# Nanobody design against an LLM class flavin-dependent oxidoreductase

The target is an LLM class flavin-dependent oxidoreductase from unclassified Dietzia; the sequence may be a single domain of it.

Target sequence: TEAPTARIDKPQVMAGINVIVADTDEEAQREFTTLQQMFLDLRAGRRRKIQPPVDPAQFAGSSPGMLEISAVGSPETVKAQLDEFVERTGADELITVTYAFDPAVRNRSIELLAELWF

Starting nanobody, the first parent sequence: QVQLVESGGGLVQPGGSLRLSCAASGSDLRIYRMGWYRQAPGKQRELVAHINSYGRTYYADSVKGRFTISRDNAKNTVYLQMNSLKPEDTAVYYCNEEKWGPNPATGGFRLLPLSWGQGTQVTVSS

Folding the sequences together gives this model.
């Protein structure tokens, strides 16, 4: 009686967000420092290859701008952050970007993110 | 099993009002975007309104100012208040719930239909 395969929709709200999901909040924060370093380099006019993670304490008290568009933590933490982001933006489609030095970390983050809503 | 049951349809004269209800069982509507769609004979199903889990609403242009979507989380029910009804509003109205799922084309996520109700007929006629 139907083939309800795709949404028949009017305007959609698409929003982008950086995501790092790890098994723990602490692991995710460490891996996130790669992106934090990249942002600092860009602001300073420096170009470097992607950098390995560093101690997150180096960014304590840093500019919060990039954290406004990032979800970083365990699956539970990221779920809460994404829920808040969706509430704030009204998004019905998310474009996620994962910056991680180690491809295994990137792949794990993507896997955990995909499991978040199932 | 999630079940959505629409009610409140009927026959009404132009300019009249109806309130549709969509009661859910087996699912907590607080965590889903809920929508109302309609399908007139021979036409494609079209979006009428949706309300996300935080209360943000959207309305199709054809119903703005006349229809209001709302939810009552205590009753696990979504409503569509339809005022100033016109003959072109005649259709079967369906409730649905949507959840986030992967979008392989982009590597991101999108809201996708999860469940549909059976529909309730609204007829606007003299």
């Amino acid at each position: 009686t139907e083939a309800p395969t795709a949404r028949i929709d009017k305007p959609q709200v698409m929003a982008g967000i950086n995501v790092i999901v790890a098994d723990t909040d602490e692991e995710a924060q460490r891996e996130f420092t790669t992106l934090q370093q990249m942002f600092l380099d860009l602001r300073a006019g420096r170009r470097r290859k992607i950098q390995p993670p560093v101690d997150p304490a180096q960014f304590a008290g840093s500019s919060p701008g990039m954290l406004e568009i990032s979800a970083v933590g365990s699956p539970e933490t990221v779920k809460a952050q994404l829920d808040e982001f969706v509430e704030r933006t009204g998004a019905d489609e998310l474009i996620t970007v994962t910056y991680a030095f180690d491809p295994a970390v990137r792949n794990r983050s993507i896997e955990l993110l995909a499991e978040l809503w199932f | 099993q999630v079940q959505l049951v629409e009610s409140g349809g009927g026959l009404v004269q132009p300019g009249g009002s109806l309130r549709l209800s969509c009661a859910a069982s087996g699912s907590d509507l607080r965590i889903y975007r809920m929508g109302w769609y309609r399908q007139a004979p021979g036409k494609q199903r079209e979006l009428v309104a949706h309300i996300n889990s935080y209360g943000r609403t959207y309305y199709a242009d054809s119903v703005k100012g006349r229809f209001t979507i709302s939810r009552d989380n205590a009753k696990n029910t979504v409503y569509l208040q339809m005022n100033s009804l016109k003959p072109e509003d005649t259709a079967v109205y369906y409730c649905n719930e949507e959840k986030w799922g992967p979008n392989p084309a982009t590597g991101g996520f999108r809201l996708l239909p999860l469940s549909w109700g059976q529909g309730t007929q609204v007829t606007v006629s003299s």

Every structure and effect below is computed, not measured: the effects rest on how a structure prediction model rates the interface.

## CDR2 beside the Asp83–Glu87 helix

Round 1 tests p.Tyr54Asn. Relative to the parent sequence, this mutation is predicted to bind worse, so it is dropped. (Numbering runs sequentially along each chain, not by an antibody scheme.) In the parent, the binder's Tyr54 lies in CDR2, hydrogen-bonds to the backbone of the target's Asp83 and rests against Asp83 and Glu87. The model cannot place Asn54 reliably, so its contacts are unknown. A likely reason for the drop is size: asparagine is smaller and has no aromatic ring to cover the helix.

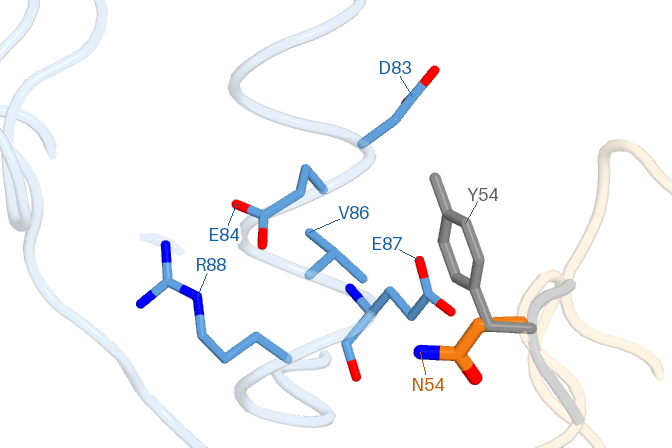
Close-up of p.Tyr54Asn laid onto the earlier design's pose, with the old side chain in gray, the new one in orange and target residues Asp83, Glu84, Val86, Glu87 and Arg88 in blue. Here and below, any dashes link polar atoms that lie close in one sampled model; the text follows the consensus of the predictions, so the two can differ.

## CDR3 along the Glu93–Thr96 strand

Round 2 combines p.Phe109His and p.Leu111Glu, both in CDR3. When the pair is introduced into the parent sequence, predicted binding declines sharply, and the parent stays. Phe109 pairs backbone to backbone with the target's Leu94, and its ring covers Thr96, Leu113, Ala114 and Trp117. Leu111 pairs in the same way with Asp92. Neither new side chain has a dependable position. Glu111 would probably put a negative charge near Asp92, but the two mutations cannot be judged separately.

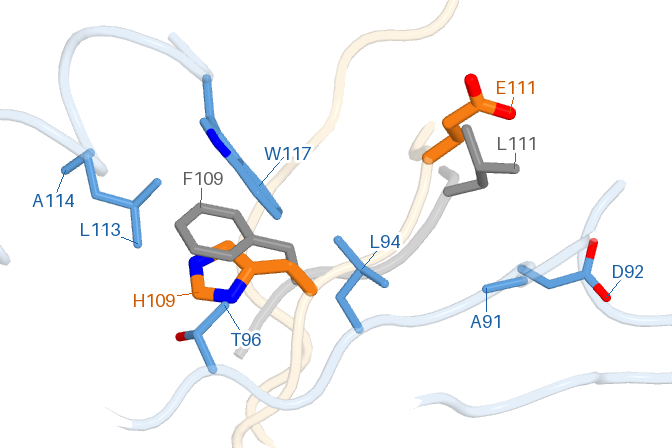
Close-up of p.Phe109His and p.Leu111Glu with target residues Ala91, Asp92, Leu94, Thr96, Leu113, Ala114 and Trp117.

Round 3 brings together p.Tyr54Arg, p.Trp100Ile and p.Gly108Ala. The modelled grip of this triple variant on the target loosens greatly, so the parent sequence is unchanged. Trp100, in CDR3, spreads over Val86, Ala91, Asp92, Glu93, Leu94 and Trp117, while Gly108 only brushes Leu94 and Thr96. With no trustworthy placement for the new residues, the contacts do not show which change does the damage.

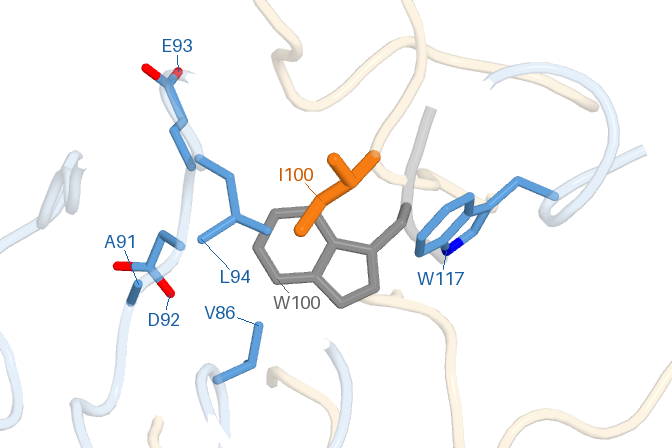
Close-up of p.Trp100Ile with target residues Val86, Ala91, Asp92, Glu93, Leu94 and Trp117.

Round 4 pairs p.Gly108Pro with p.Phe109Leu. Note on this pair: predicted binding goes down by a large margin, and neither mutation is kept. They sit side by side where CDR3 pairs with Leu94. The variant's contacts are unresolved. Proline stiffens the chain, which may disturb that pairing, but the loss could also involve Leu109.

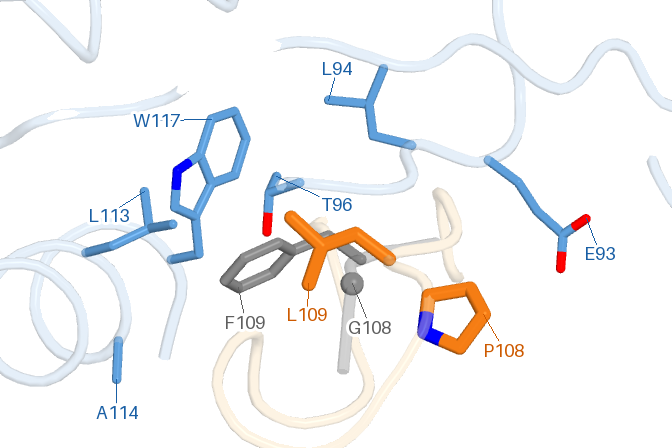
Close-up of p.Phe109Leu and p.Gly108Pro with target residues Glu93, Leu94, Thr96, Leu113, Ala114 and Trp117.

Round 5 changes one residue, p.Gly107Asn. Relative to the parent sequence, the variant is expected to bind worse and is set aside. Gly107 comes no closer than a light touch to the target's Thr96, so little direct contact is at stake. Asn107 has no reliable pose. Glycine is the most flexible residue, and any side chain here may restrict the loop.

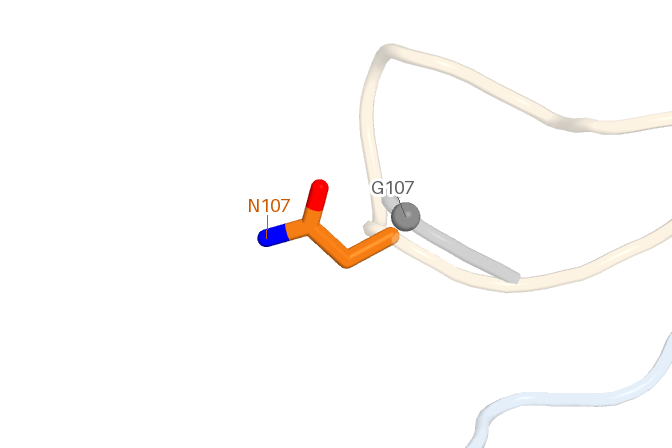
Close-up of p.Gly107Asn, with no target residue close enough to be drawn.

Round 6 joins p.Tyr54Asp, p.Gly107Pro and p.Phe109Ile. When all three enter the parent sequence, binding to the target is expected to fall steeply, so the parent is retained. The first replaces the tyrosine next to Asp83 and Glu87; the others alter the CDR3 stretch near Thr96 and Leu94. The new contacts cannot be read. Asp54 would probably be repelled by those two acids, though its share of the loss is unknown.

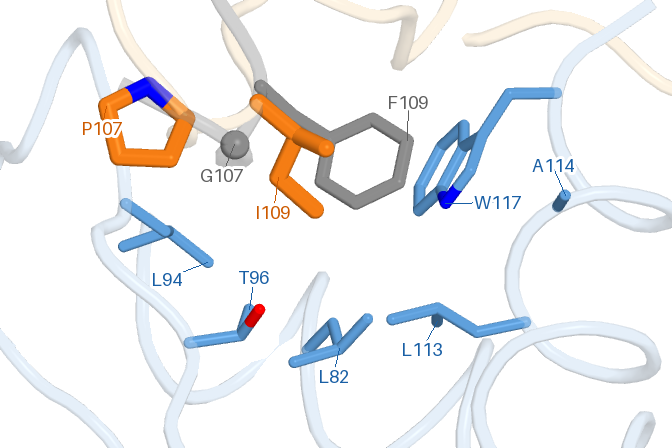
Close-up of p.Phe109Ile and p.Gly107Pro with target residues Leu82, Leu94, Thr96, Leu113, Ala114 and Trp117.

Round 7 couples p.Pro102Trp with p.Phe109Glu. The double variant's predicted grip on the target loosens severely, and the parent sequence stands. Pro102 rests on the target's Phe118, and Phe109 on its largely hydrophobic patch around Leu113 and Trp117. Neither replacement is placed with confidence. A charged Glu109 probably suits that patch poorly, but Trp102 may contribute too.

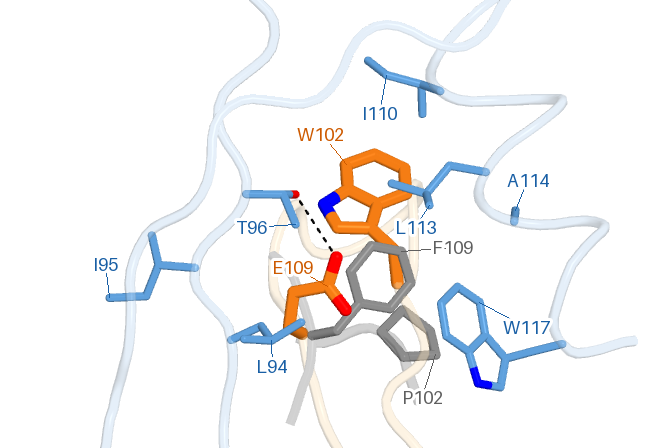
Close-up of p.Phe109Glu and p.Pro102Trp with target residues Leu94, Ile95, Thr96, Ile110, Leu113, Ala114 and Trp117.

## CDR1 and the far end of CDR3

Round 8 introduces p.Tyr32His in CDR1 with p.Leu112Gln and p.Leu114Val late in CDR3. Note on this trio: predicted binding goes up, and all three mutations pass into the new parent sequence. None of these positions holds a steady target contact before or after, so the contacts offer no explanation and no single change can be credited.

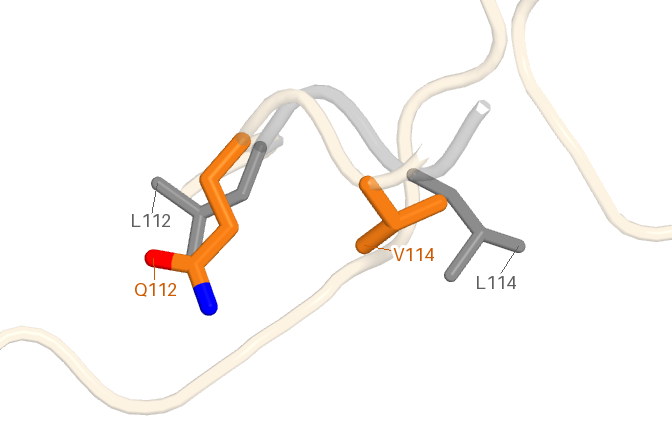
Close-up of p.Leu114Val and p.Leu112Gln, with no target residue close enough to be drawn.

Round 9 tests p.Arg33Glu and p.Asn103Glu. Relative to the parent sequence, the pair is predicted to bind worse, and both are discarded. Arg33, in CDR1, forms a salt bridge with the target's Asp92, despite lying near the like-charged Lys10; Glu33 keeps no steady contact. In CDR3, Asn103 hydrogen-bonds to Glu93, whereas Glu103 sets like charges together. His50 gains a hydrogen bond to Lys10, which evidently does not compensate. Lost attraction and added repulsion are the likely causes, in unknown proportion.

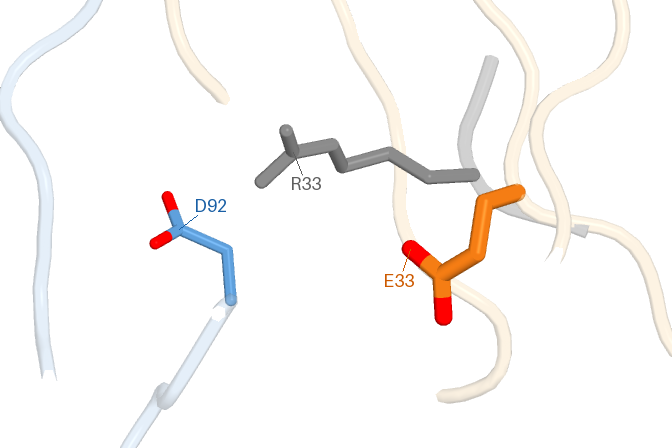
Close-up of p.Arg33Glu with target residue Asp92.

## CDR2 and the tip of CDR3

Round 10 gathers p.Tyr54Arg, p.Tyr58Gly and p.Gly101Arg. When they are introduced into the parent sequence, predicted binding declines, and the parent remains. Arg54 gains a salt bridge with the target's Glu87 but gives up Tyr54's contacts with Asp83 and Val86. Gly58 has no side chain to replace Tyr58's packing on Lys10, a plausible part of the loss. Residue 101 merely grazes Phe118 in both designs. The whole pose also shifts, so blame cannot be divided.

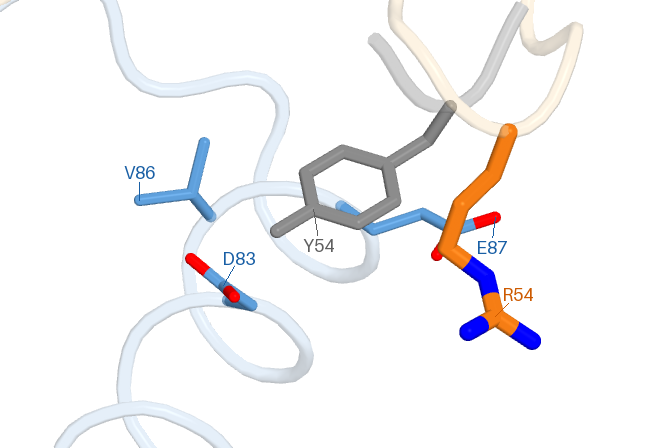
Close-up of p.Tyr54Arg with target residues Asp83, Val86 and Glu87.

Round 11 pairs p.Trp100Met with p.Phe109Leu. The double variant's modelled grip on the target tightens, and it becomes the parent sequence. Met100 settles against Leu82, Asp83 and Leu94, and its backbone hydrogen-bonds to Trp117. Leu109 keeps the backbone pairing with Leu94 and packs on Trp117. The pose shifts: Tyr54 leaves Asp83, while Asn52 and Ser53 gain hydrogen bonds to Glu87. The smaller, still hydrophobic side chains may permit this new fit, but their separate effects are unknown.

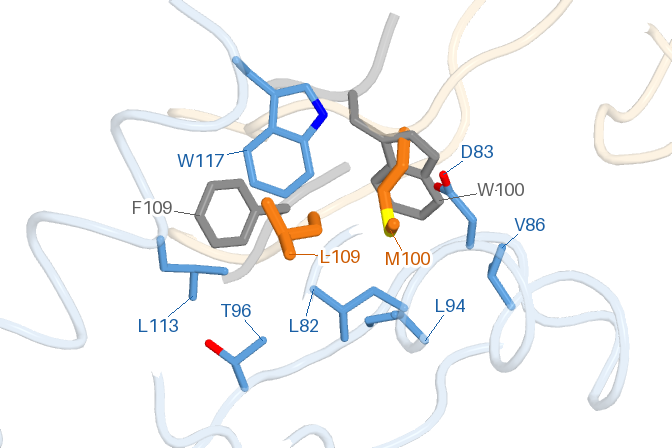
Close-up of p.Trp100Met and p.Phe109Leu with target residues Leu82, Asp83, Val86, Leu94, Thr96, Leu113 and Trp117.

Round 12 isolates p.Asn52Asp. Note on this mutation: predicted binding goes down by a wide margin, so Asn52 is kept. The asparagine's side chain hydrogen-bonds to the backbone of Glu87 and packs on that residue; Asp52 does neither. Its negative charge is probably unwelcome beside Glu87. Arg30 and His32 gain contacts with Asp83, but Ser53, Tyr54 and Arg56 lose hydrogen bonds to the helix.

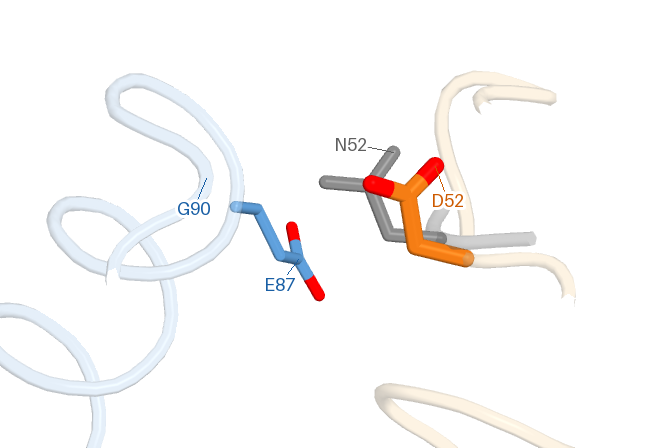
Close-up of p.Asn52Asp with target residues Glu87 and Gly90.

Round 13 tries p.Gly101Glu alone. Relative to the parent sequence, this mutation is predicted to bind better, and it is carried forward. Residue 101, near the tip of CDR3, just skims the target's Trp117 both before and after, so the contacts leave the gain unexplained.

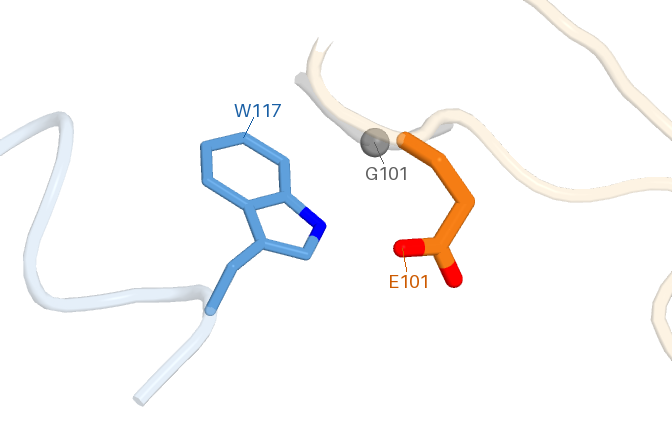
Close-up of p.Gly101Glu with target residue Trp117.

Round 14 examines p.Tyr58Glu alone. When it is introduced into the parent sequence, predicted binding declines heavily, and Tyr58 stays. Both residues pack on the target's Lys10, and Glu58 even adds a salt bridge to it. But Glu58 also lies close to the like-charged Asp92, and Gln44 and His50 lose packing on Arg7 and Lys10. Repulsion from Asp92 may outweigh the new attraction.

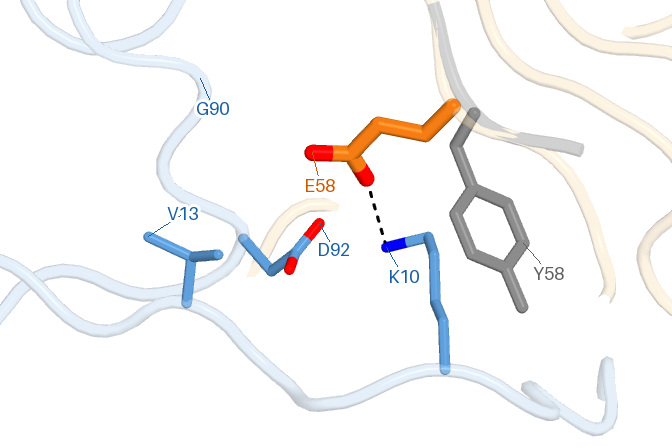
Close-up of p.Tyr58Glu with target residues Lys10, Val13, Gly90 and Asp92.

Round 15 combines p.Arg56Tyr with p.Leu111Pro. The double variant's predicted grip on the target loosens drastically, and the parent sequence is kept. Arg56, in CDR2, hydrogen-bonds to the backbone of Arg88; Leu111 packs on Val86 and pairs backbone to backbone with Asp92. The replacements lack a clear pose. Proline has no backbone N–H, so it may weaken that pairing, though Tyr56 could also be at fault.

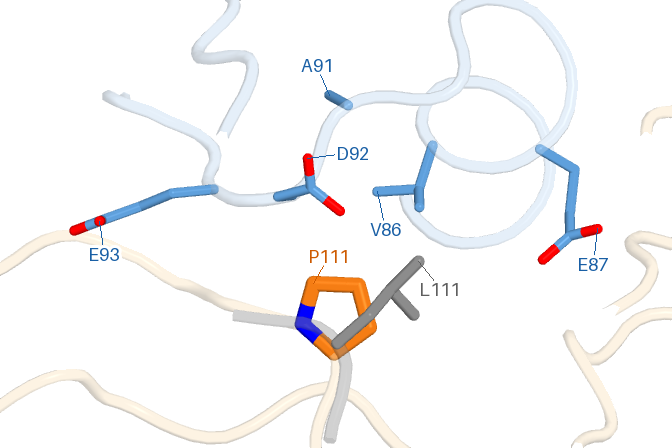
Close-up of p.Leu111Pro with target residues Val86, Glu87, Ala91, Asp92 and Glu93.

## The assembled interface

The overall best is the parent sequence from round 13, predicted to bind far better than the start. It carries p.Tyr32His, p.Trp100Met, p.Gly101Glu, p.Phe109Leu, p.Leu112Gln and p.Leu114Val.

Final sequence: QVQLVESGGGLVQPGGSLRLSCAASGSDLRIHRMGWYRQAPGKQRELVAHINSYGRTYYADSVKGRFTISRDNAKNTVYLQMNSLKPEDTAVYYCNEEKMEPNPATGGLRLQPVSWGQGTQVTVSS

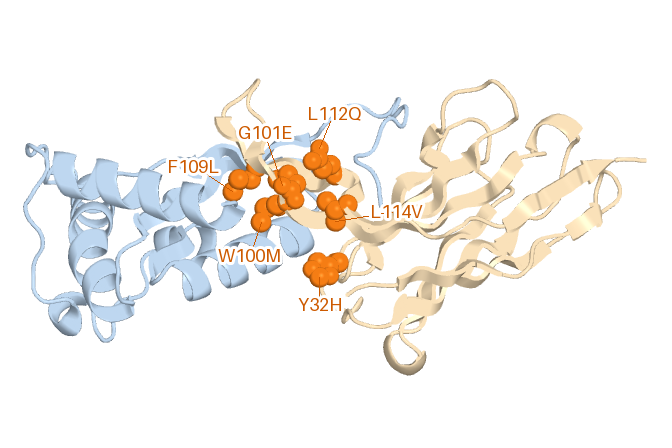
The whole final complex, with the target in pale blue, the binder in pale orange and the side chains that differ from the start as orange spheres.

## What this target wants from a binder

The predictions favor a CDR2 that meets the Asp83–Arg88 helix with polar or aromatic, non-acidic side chains. Asn52 and Tyr54 are the best supported, since a single change at either is predicted to hurt. Tyr58 suits Lys10, and glutamate there is predicted to fare far worse despite its salt bridge. Arg56 looks worth keeping, though it was only changed in company.

In CDR3, the predictions favor hydrophobic side chains at 100 and 109, with methionine and leucine working as a pair, and a backbone free to pair with Leu94 and Asp92. Gly107 is best left alone; proline at 107, 108 or 111 appears only in losing combinations. Leu111 also seems worth keeping, with the same caution.

Arg33 and Asn103 appear to suit the acidic Asp92 and Glu93, though they were only changed together. New acids facing Asp83, Glu87, Asp92 or Glu93 are best avoided, whereas Glu101, beside Trp117, is favored for reasons the contacts do not reveal. The predicted gain from positions 32, 112 and 114 is equally unexplained, so it offers no general rule.